Fitting a minibinder to an ACT domain-containing protein

This site on an ACT domain-containing protein from Demequina poses a mixed chemical problem. An exposed strand edge offers backbone hydrogen bonds, while the neighbouring sheet mixes hydrophobic side chains with polar and charged ones that are costly to bury without partners. All structures and binding effects described here are computed, not measured.

Target sequence: MSTITQRWFAFIEVEDRSGASAALTGVFSERGVSFGSVSTLDVHDGRGTMSVEFAASERLAQVLVRTLERLAVVVSVALVRADDAGVRAVAVLTGIPSEPEVPAEVSVHRHDDAAGGITMLVGPLPSVSAAVAELRPRGATVQALTVLPPR

Starting 66-residue minibinder: SSTLFFIHISPAEDDPNGFKVVIIKMEEDGDTIKFKGNIFKLKKSFKSLSFKEKLEIAEEAKKKFS

Folding the sequences together gives this model.
């Protein structure tokens, strides 16, 4: 059980200090774990939360979390299985019609800006991923795709 | 209720010496979710950005967000 590789998201709250990115990257690279994706969430008071996707056994994931928690730049770490039913995603798209067809559980938000319209899809990660996969061949440009921290 | 800013900084797809910033404000109140978003493009290589610089860019984007 603990040796089976699974996909994870780590939400890492970090302080604004020189070398923070290198320290985080080093924790993963020393154990041969590469990132799938990285996003920055909520920034305030010189702190930010990073969302990191990676593949590891549960045992290795727990080792990575404990190692991250010992870093001076890390305030906290939250670990979630990528297949957790509560995992929600946000996709930010451009170049699609204002009323795209998406799964019922995916909400669609449109916001105009100086560079044109921005469409945001919010919902369960599998549903948002499926919607993005349908829209890309129809001309959609994926500007960002990330997961939200747990509620 | 809660408010979350999601700020994503990545290479600009059309400029190797540029990067883009995607900012989303998400407000949750019970079952209601409201979103606003914007995308900015800046002339500096993504690979040259330190973590500190990324946080500074994100804080500035958050302050400018209306």
């Amino acid at each position: 059980m603990s040796t089976i590789t699974q996909r994870w998201f780590a939400f890492i709250e970090v302080e604004d200090r020189s070398g923070a990115s290198a320290a985080l990257t080093g924790v993963f690279s020393e154990r041969g774990v590469s990132f799938g994706s990285v996003s920055t969430l909520d920034v305030h008071d010189g702190r930010g939360t990073m969302s990191v996707e990676f593949a590891a056994s549960e045992r290795l994931a727990q080792v990575l979390v404990r190692t991250l928690e010992r870093l001076a730049v890390v305030v906290s770490v939250a670990l979630v299985r990528a297949d957790d039913a509560g995992v929600r995603a946000v996709a930010v798209l451009t170049g699609i019609p204002s009323e795209p067809e998406v799964p019922a559980e995916v909400s669609v938000h449109r916001h105009d800006d100086a560079a044109g319209g921005i469409t945001m899809l919010v919902g369960p990660l599998p549903s948002v991923s499926a919607a993005v996969a349908e829209l890309r061949p129809r001309g959609a440009t994926v500007q960002a795709l990330t997961v939200l921290p747990p509620r | 209720s809660s408010t979350l800013f999601f700020i994503h900084i990545s290479p600009a797809e059309d400029d190797p010496n540029g990067f883009k910033v995607v900012i989303i404000k998400m407000e949750e109140d019970g079952d209601t979710i409201k979103f606003k978003g914007n995308i900015f493009k800046l002339k500096k290589s993504f690979k040259s950005l330190s973590f500190k610089e990324k946080l500074e860019i994100a804080e500035e984007a958050k302050k400018k967000f209306s």

The binder meets the target with three strands and a helix. Each variant mutates the template, the best binder so far, which is initially the starting design. Residues belong to the binder unless labelled as the target's.

The first variant combines F6H and K52R. On the first strand, F6 rests against target L41, A144 and T146, while helical K52 grazes target D16. Predicted binding is weaker. R52 gains a salt bridge to target D16, but H6 loses target A144; a polar ring may suit this patch less well.

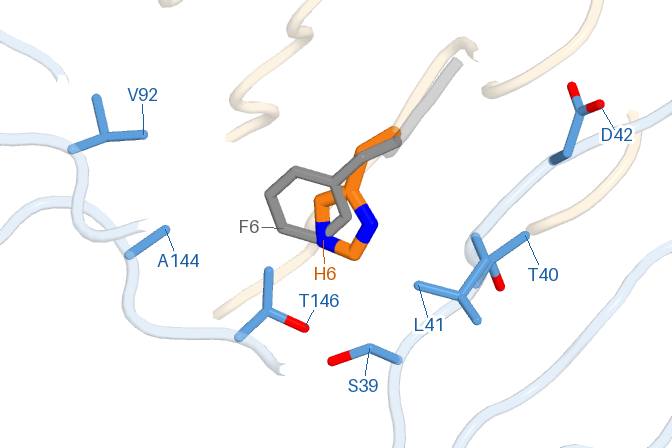
F6H beside target L41, A144 and T146, with the old side chain gray, the new one orange and target residues blue. In every panel, a dashed line is a polar contact in that particular model; the description keeps to bonds found in a majority of the models.

H8N changes a residue that hydrogen-bonds to target S39 and touches target A144, and N38K alters one that skims target I118. Predicted binding is about the same. N8 keeps both contacts, suggesting that an amide can stand in for the ring.

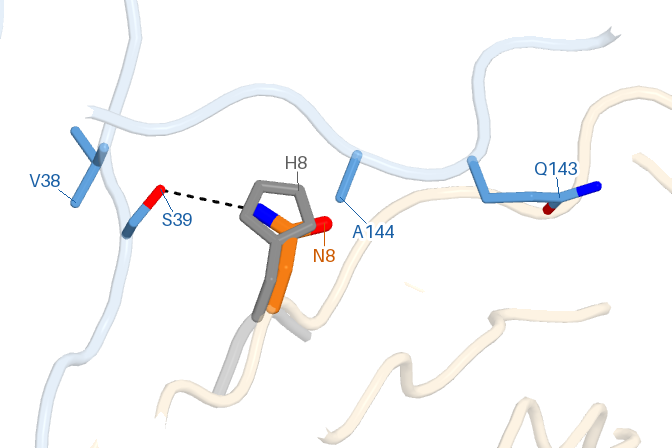
H8N near target S39 and A144.

S10I replaces a serine with little contact beyond a brush with target Q143, while F51N removes a helix ring lying against target V14, A20, S21 and M50. The pair is predicted to impair binding. The binder shifts, I10 meets target A144, and N51 hydrogen-bonds to the backbone of target V33 and F35. These gains probably cannot repay the lost hydrophobic burial and F5's broken backbone bond to target D42.

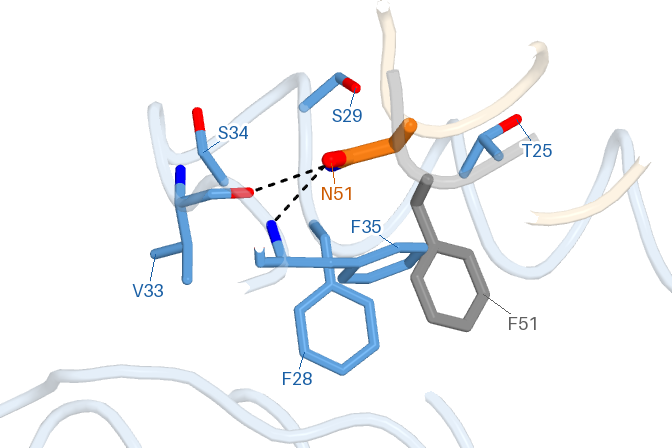
F51N near target V33, S34 and F35, with the old binder overlaid on the new pose.

Next come V22T, at a second-strand residue touching target V92, Q143 and A144, and L55I, at a helix residue touching target D16 and V43. Predicted binding holds steady. T22 retains target V92 and A144, perhaps because it shares valine's shape, and I55 switches to target S21 and M50.

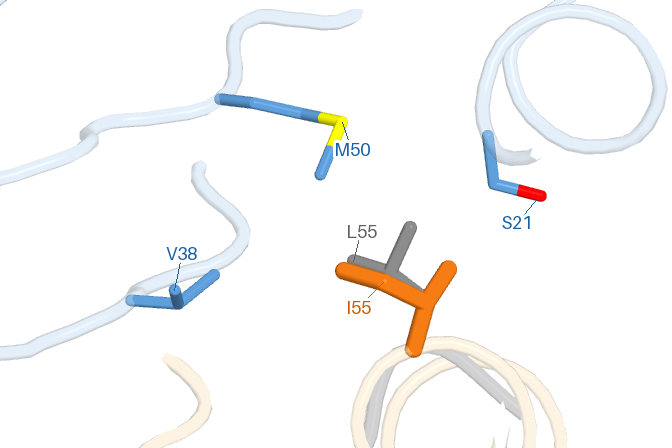
L55I near target S21, V38 and M50, with the old binder overlaid on the new pose.

F6T takes the ring away from target L41, A144 and T146, and K36V changes a lysine at the fringe of target M120. Predicted binding is far weaker. No reliable bound arrangement emerges, so an underfilled patch at position 6 is only a guess.

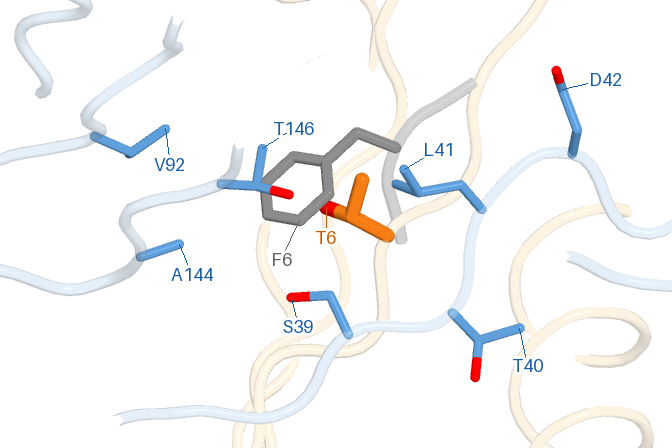
F6T with target L41, A144 and T146.

V22A trims the valine facing target V92, Q143 and A144, while K62M replaces a lysine that forms a salt bridge with target D42 and a hydrogen bond to target V43's backbone. Together they are predicted to impair binding severely. The binder cannot be placed with confidence; lost packing, lost charge pairing or both could be responsible.

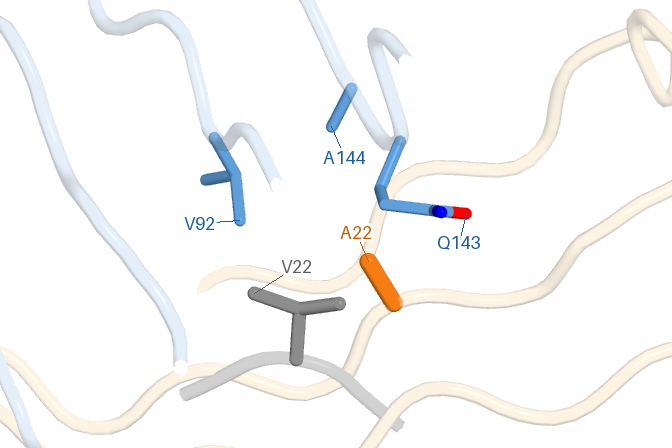
V22A with target V92, Q143 and A144.

On the third strand, I33F enlarges a residue just reaching target H109, and F35R replaces a ring covering target H109, M120 and V122. Predicted binding falls sharply, leaving no dependable model of the complex. Forcing a charge against hydrophobic side chains is one plausible cause.

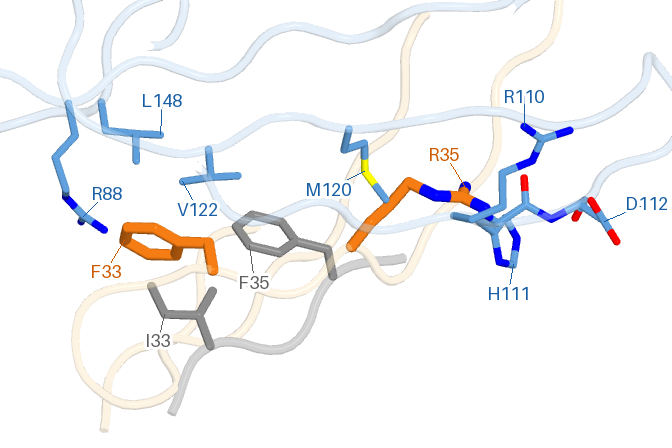
F35R and I33F overlaid on the earlier pose, near target H111, M120 and V122.

F6Y adds a hydroxyl to the ring on target L41, A144 and T146, while F35G strips away the side chain over target H109, M120 and V122. Much weaker binding is predicted. Y6 touches target L41 and L148, M26 loses target L148, and G35 offers only a backbone bond to target H111, probably leaving hydrophobic surface uncovered.

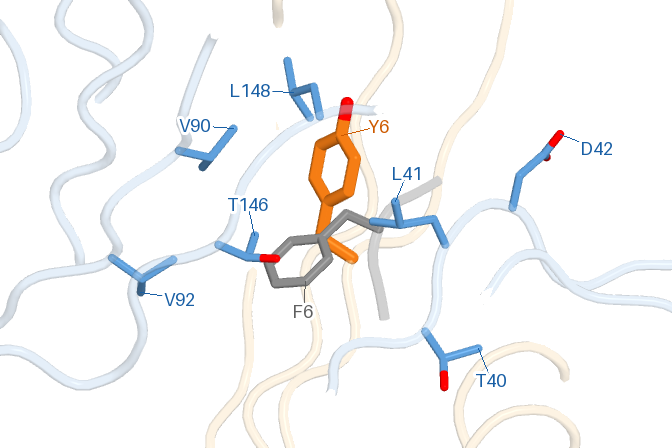
F6Y near target L41, T146 and L148.

L4F enlarges a leucine against target D42 and P149, and K20R swaps a lysine hydrogen-bonded to target Q143. Predicted binding is essentially unchanged. F4 lies on target L148 and P149, R20 bonds to the backbone of target V142 and Q143, and E13 pairs with target R136. Both replacements preserve their chemical class, which may explain the tolerance.

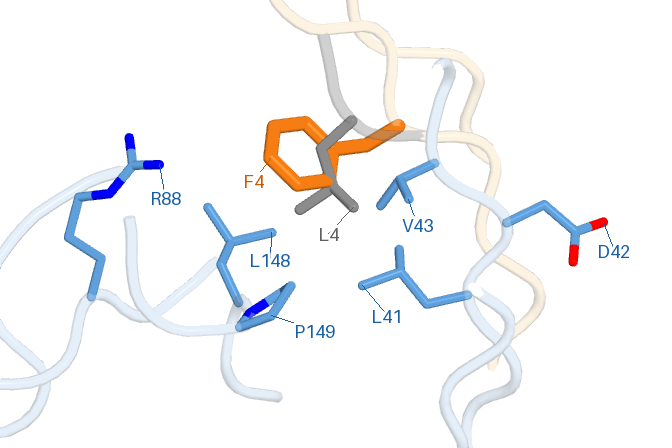
L4F near target D42, L148 and P149.

E13R reverses a loop charge in faint contact with target T141 and Q143, and K36L removes a charge bordering target M120. The variant is predicted to impair binding. Both new side chains stay peripheral, so the contacts do not explain the loss.

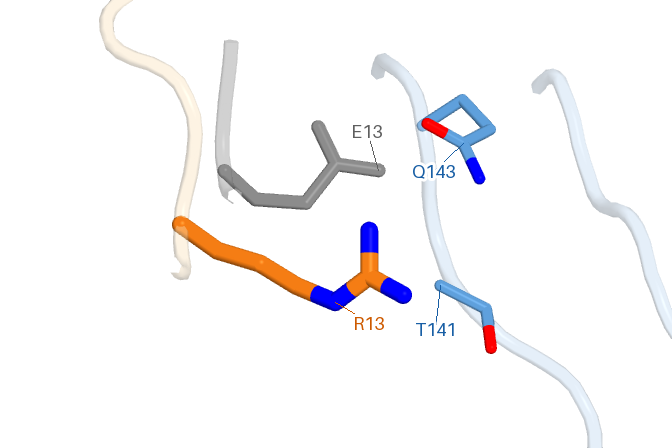
E13R near target T141 and Q143.

F35M puts a flexible chain in place of the ring on target H109, M120 and V122, accompanied by N38K at the margin of target I118. This is predicted to improve binding, and both mutations enter the template. M35 keeps the ring's partners and adds target V90, while K38 remains marginal. A closer fit by methionine seems the likelier cause, though neither mutation is tested alone.

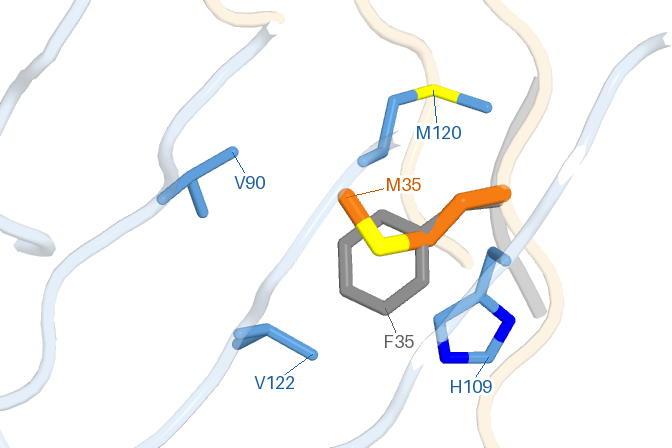
F35M among target V90, H109, M120 and V122.

F6L replaces the ring now touching target L41, T146 and L148, and I7T changes a residue whose backbone pairs with target T40. Predicted binding is far stronger, and both are carried forward. L6 holds target L41 and T146, and T7 keeps the backbone bond. The binder shifts, bringing L4 onto target L41 and H8 to target S39 and T146, although M35 leaves target V90. A smaller hydrophobic side chain may let the strand settle better, but the gain belongs to the pair.

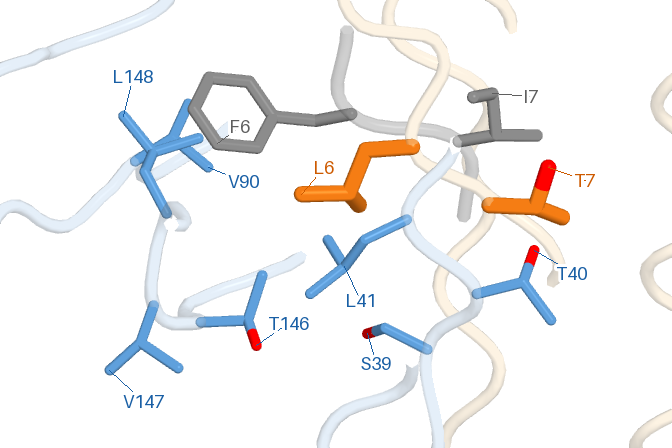
F6L and I7T beside target T40, L41 and T146.

F5L alters a residue backbone-paired with target D42, and K25E reverses a charge with no lasting target contact. Predicted binding drops steeply. L5 keeps the pairing, but L4 loses target P149, I24 loses target V90, and E28 loses its salt bridge to target R151. The effect may be indirect, through the seating of the binder's sheet.

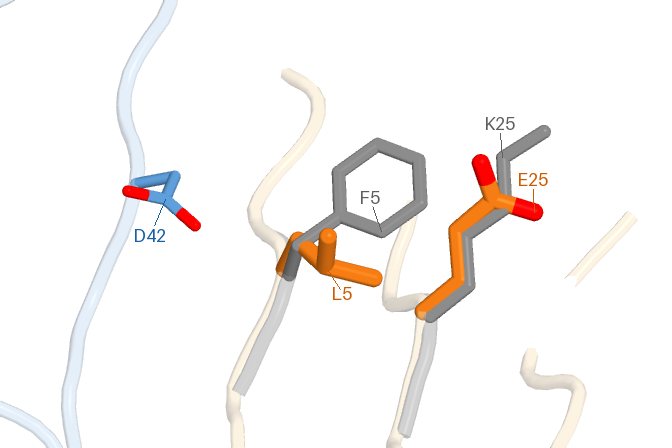
F5L and K25E with target D42.

I33L reshapes a side chain on target H109, while G37A adds a methyl where the backbone bonds to target H111. Weaker binding is predicted. Those contacts persist and A37 reaches target V92, yet K54 and A58 lose target V38 and T40. The methyl may nudge the binder out of position.

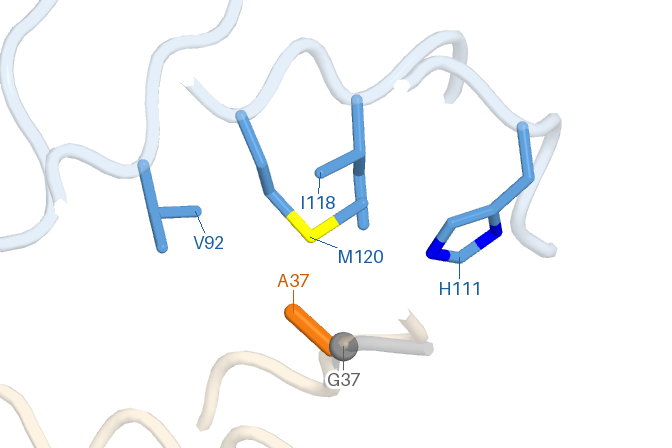
G37A near target V92 and H111.

V22W introduces a large ring where valine meets target V92, Q143 and A144, and F46Y modifies a loop ring lying over target F35, G36 and S37. The combination is predicted to impair binding greatly. W22 adds target I118, but Y46 loses steady contact and I9's backbone bond to target V38 disappears. Excess bulk could be prying the strands apart.

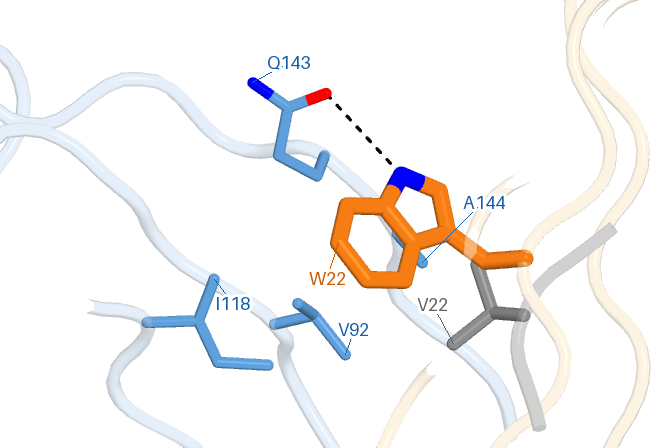
V22W among target V92, I118, Q143 and A144.

L6F restores the ring where leucine touches target L41 and T146, alongside F46Y over target F35, G36 and S37. Predicted binding is weaker. F6 adds target V90, while Y46 retains only target G36, now hydrogen-bonding to its backbone. Crowding at position 6 or reduced loop packing could account for the decline.

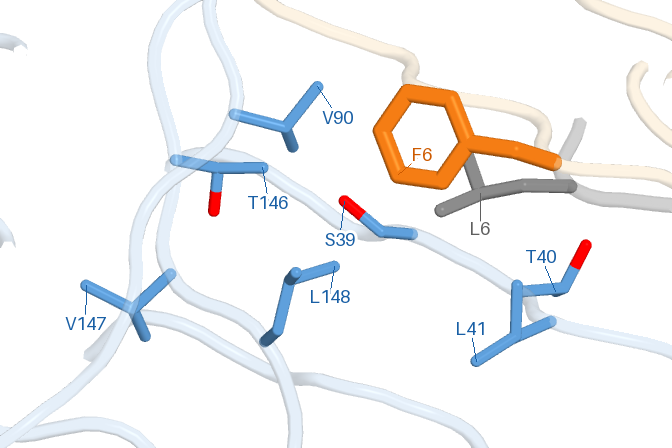
L6F near target L41, V90 and T146.

F46H makes the ring on target F35, G36 and S37 smaller and more polar, and K52L replaces a lysine now against target S21. The prediction is for much weaker binding. L52 preserves its contact, but H46 disengages, and L6 and H8 lose target T146. The loop's phenylalanine may help keep the first strand seated.

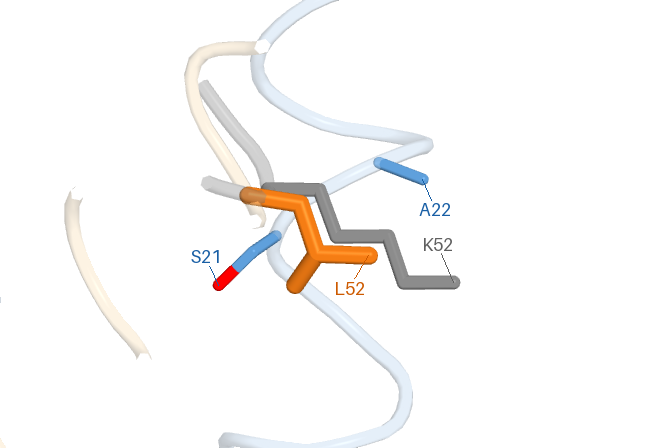
K52L near target S21 and A22.

S10H enlarges a serine lightly touching target G36, S37 and Q143, together with I33L at target H109. Predicted binding is far weaker. H10 bonds to target Q143's backbone and L33 adds target V122, but I9 loses its backbone bond to target V38 and E13 its salt bridge to target R136. A larger residue at position 10 may disturb the nearby strand pairing.

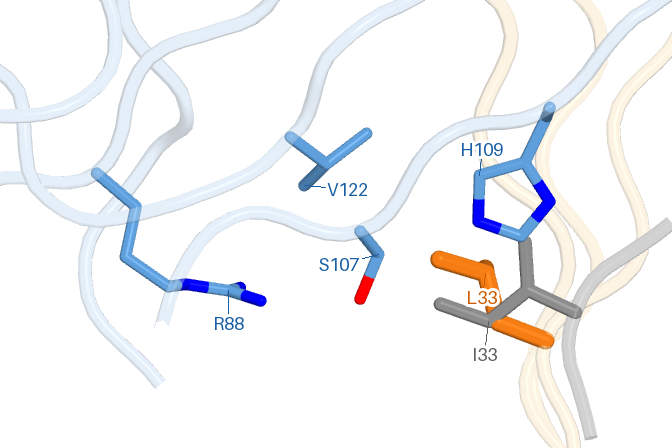
I33L near target H109 and V122.

L4V shortens the leucine against target L41 and P149, and F5R adds a charge where the backbone pairs with target D42. These mutations are predicted to impair binding substantially. R5 gains a salt bridge to target D42, but V4 misses target P149, and L6, I24 and M26 lose hydrophobic contacts that the charge pair apparently cannot replace.

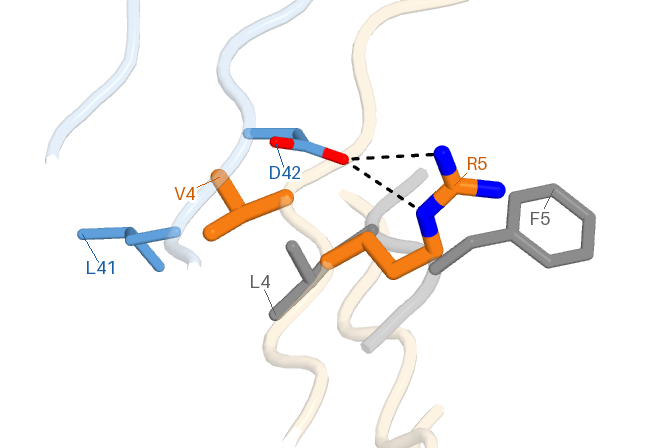
L4V and F5R near target L41 and D42, with the old binder overlaid on the new pose.

The best design carries F6L, I7T, F35M and N38K. Its interface is confidently modelled, and its predicted binding is far stronger than that of the starting design.

Final sequence: SSTLFLTHISPAEDDPNGFKVVIIKMEEDGDTIKMKGKIFKLKKSFKSLSFKEKLEIAEEAKKKFS

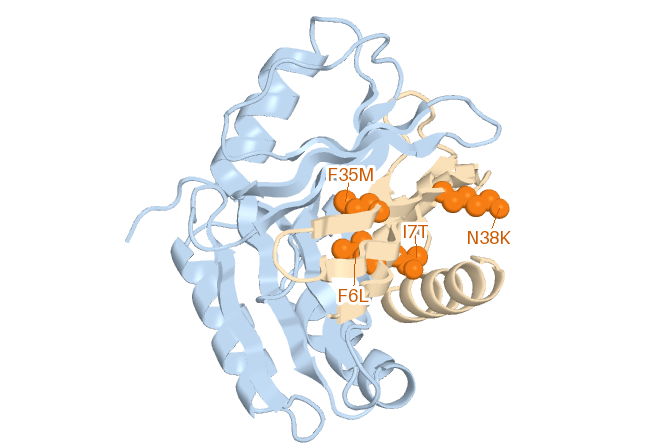
The final complex, with the target pale blue, the binder pale orange and the side chains of F6L, I7T, F35M and N38K as orange spheres.

The predictions favor a binder whose first strand pairs through positions 5, 7 and 9 with the backbone of target D42, T40 and V38. Over the target's sheet they favor modest hydrophobic side chains: L6, together with T7, at target L41 and T146, a valine-sized residue at 22 against target V92, and M35 over target H109, M120 and V122. Phenylalanine suits position 46, over target G36 and S37, and position 51, among target L24, F35, M50 and V52. Around these sit a hydrogen-bonding residue at 8 for target S39 and complementary charges: E13 for target R136, E28 for target R88 and R151, and K62 for target D42.

Because the mutations come in pairs, the warnings are tentative. The predictions disfavor polar residues at 6, 46 or 51, arginine or glycine at 35, very small or large residues at 22, extra bulk at 10 or 37, and replacing F5 or I33. Above all, they disfavor gaining a local contact at the expense of strand pairing and the packing around it.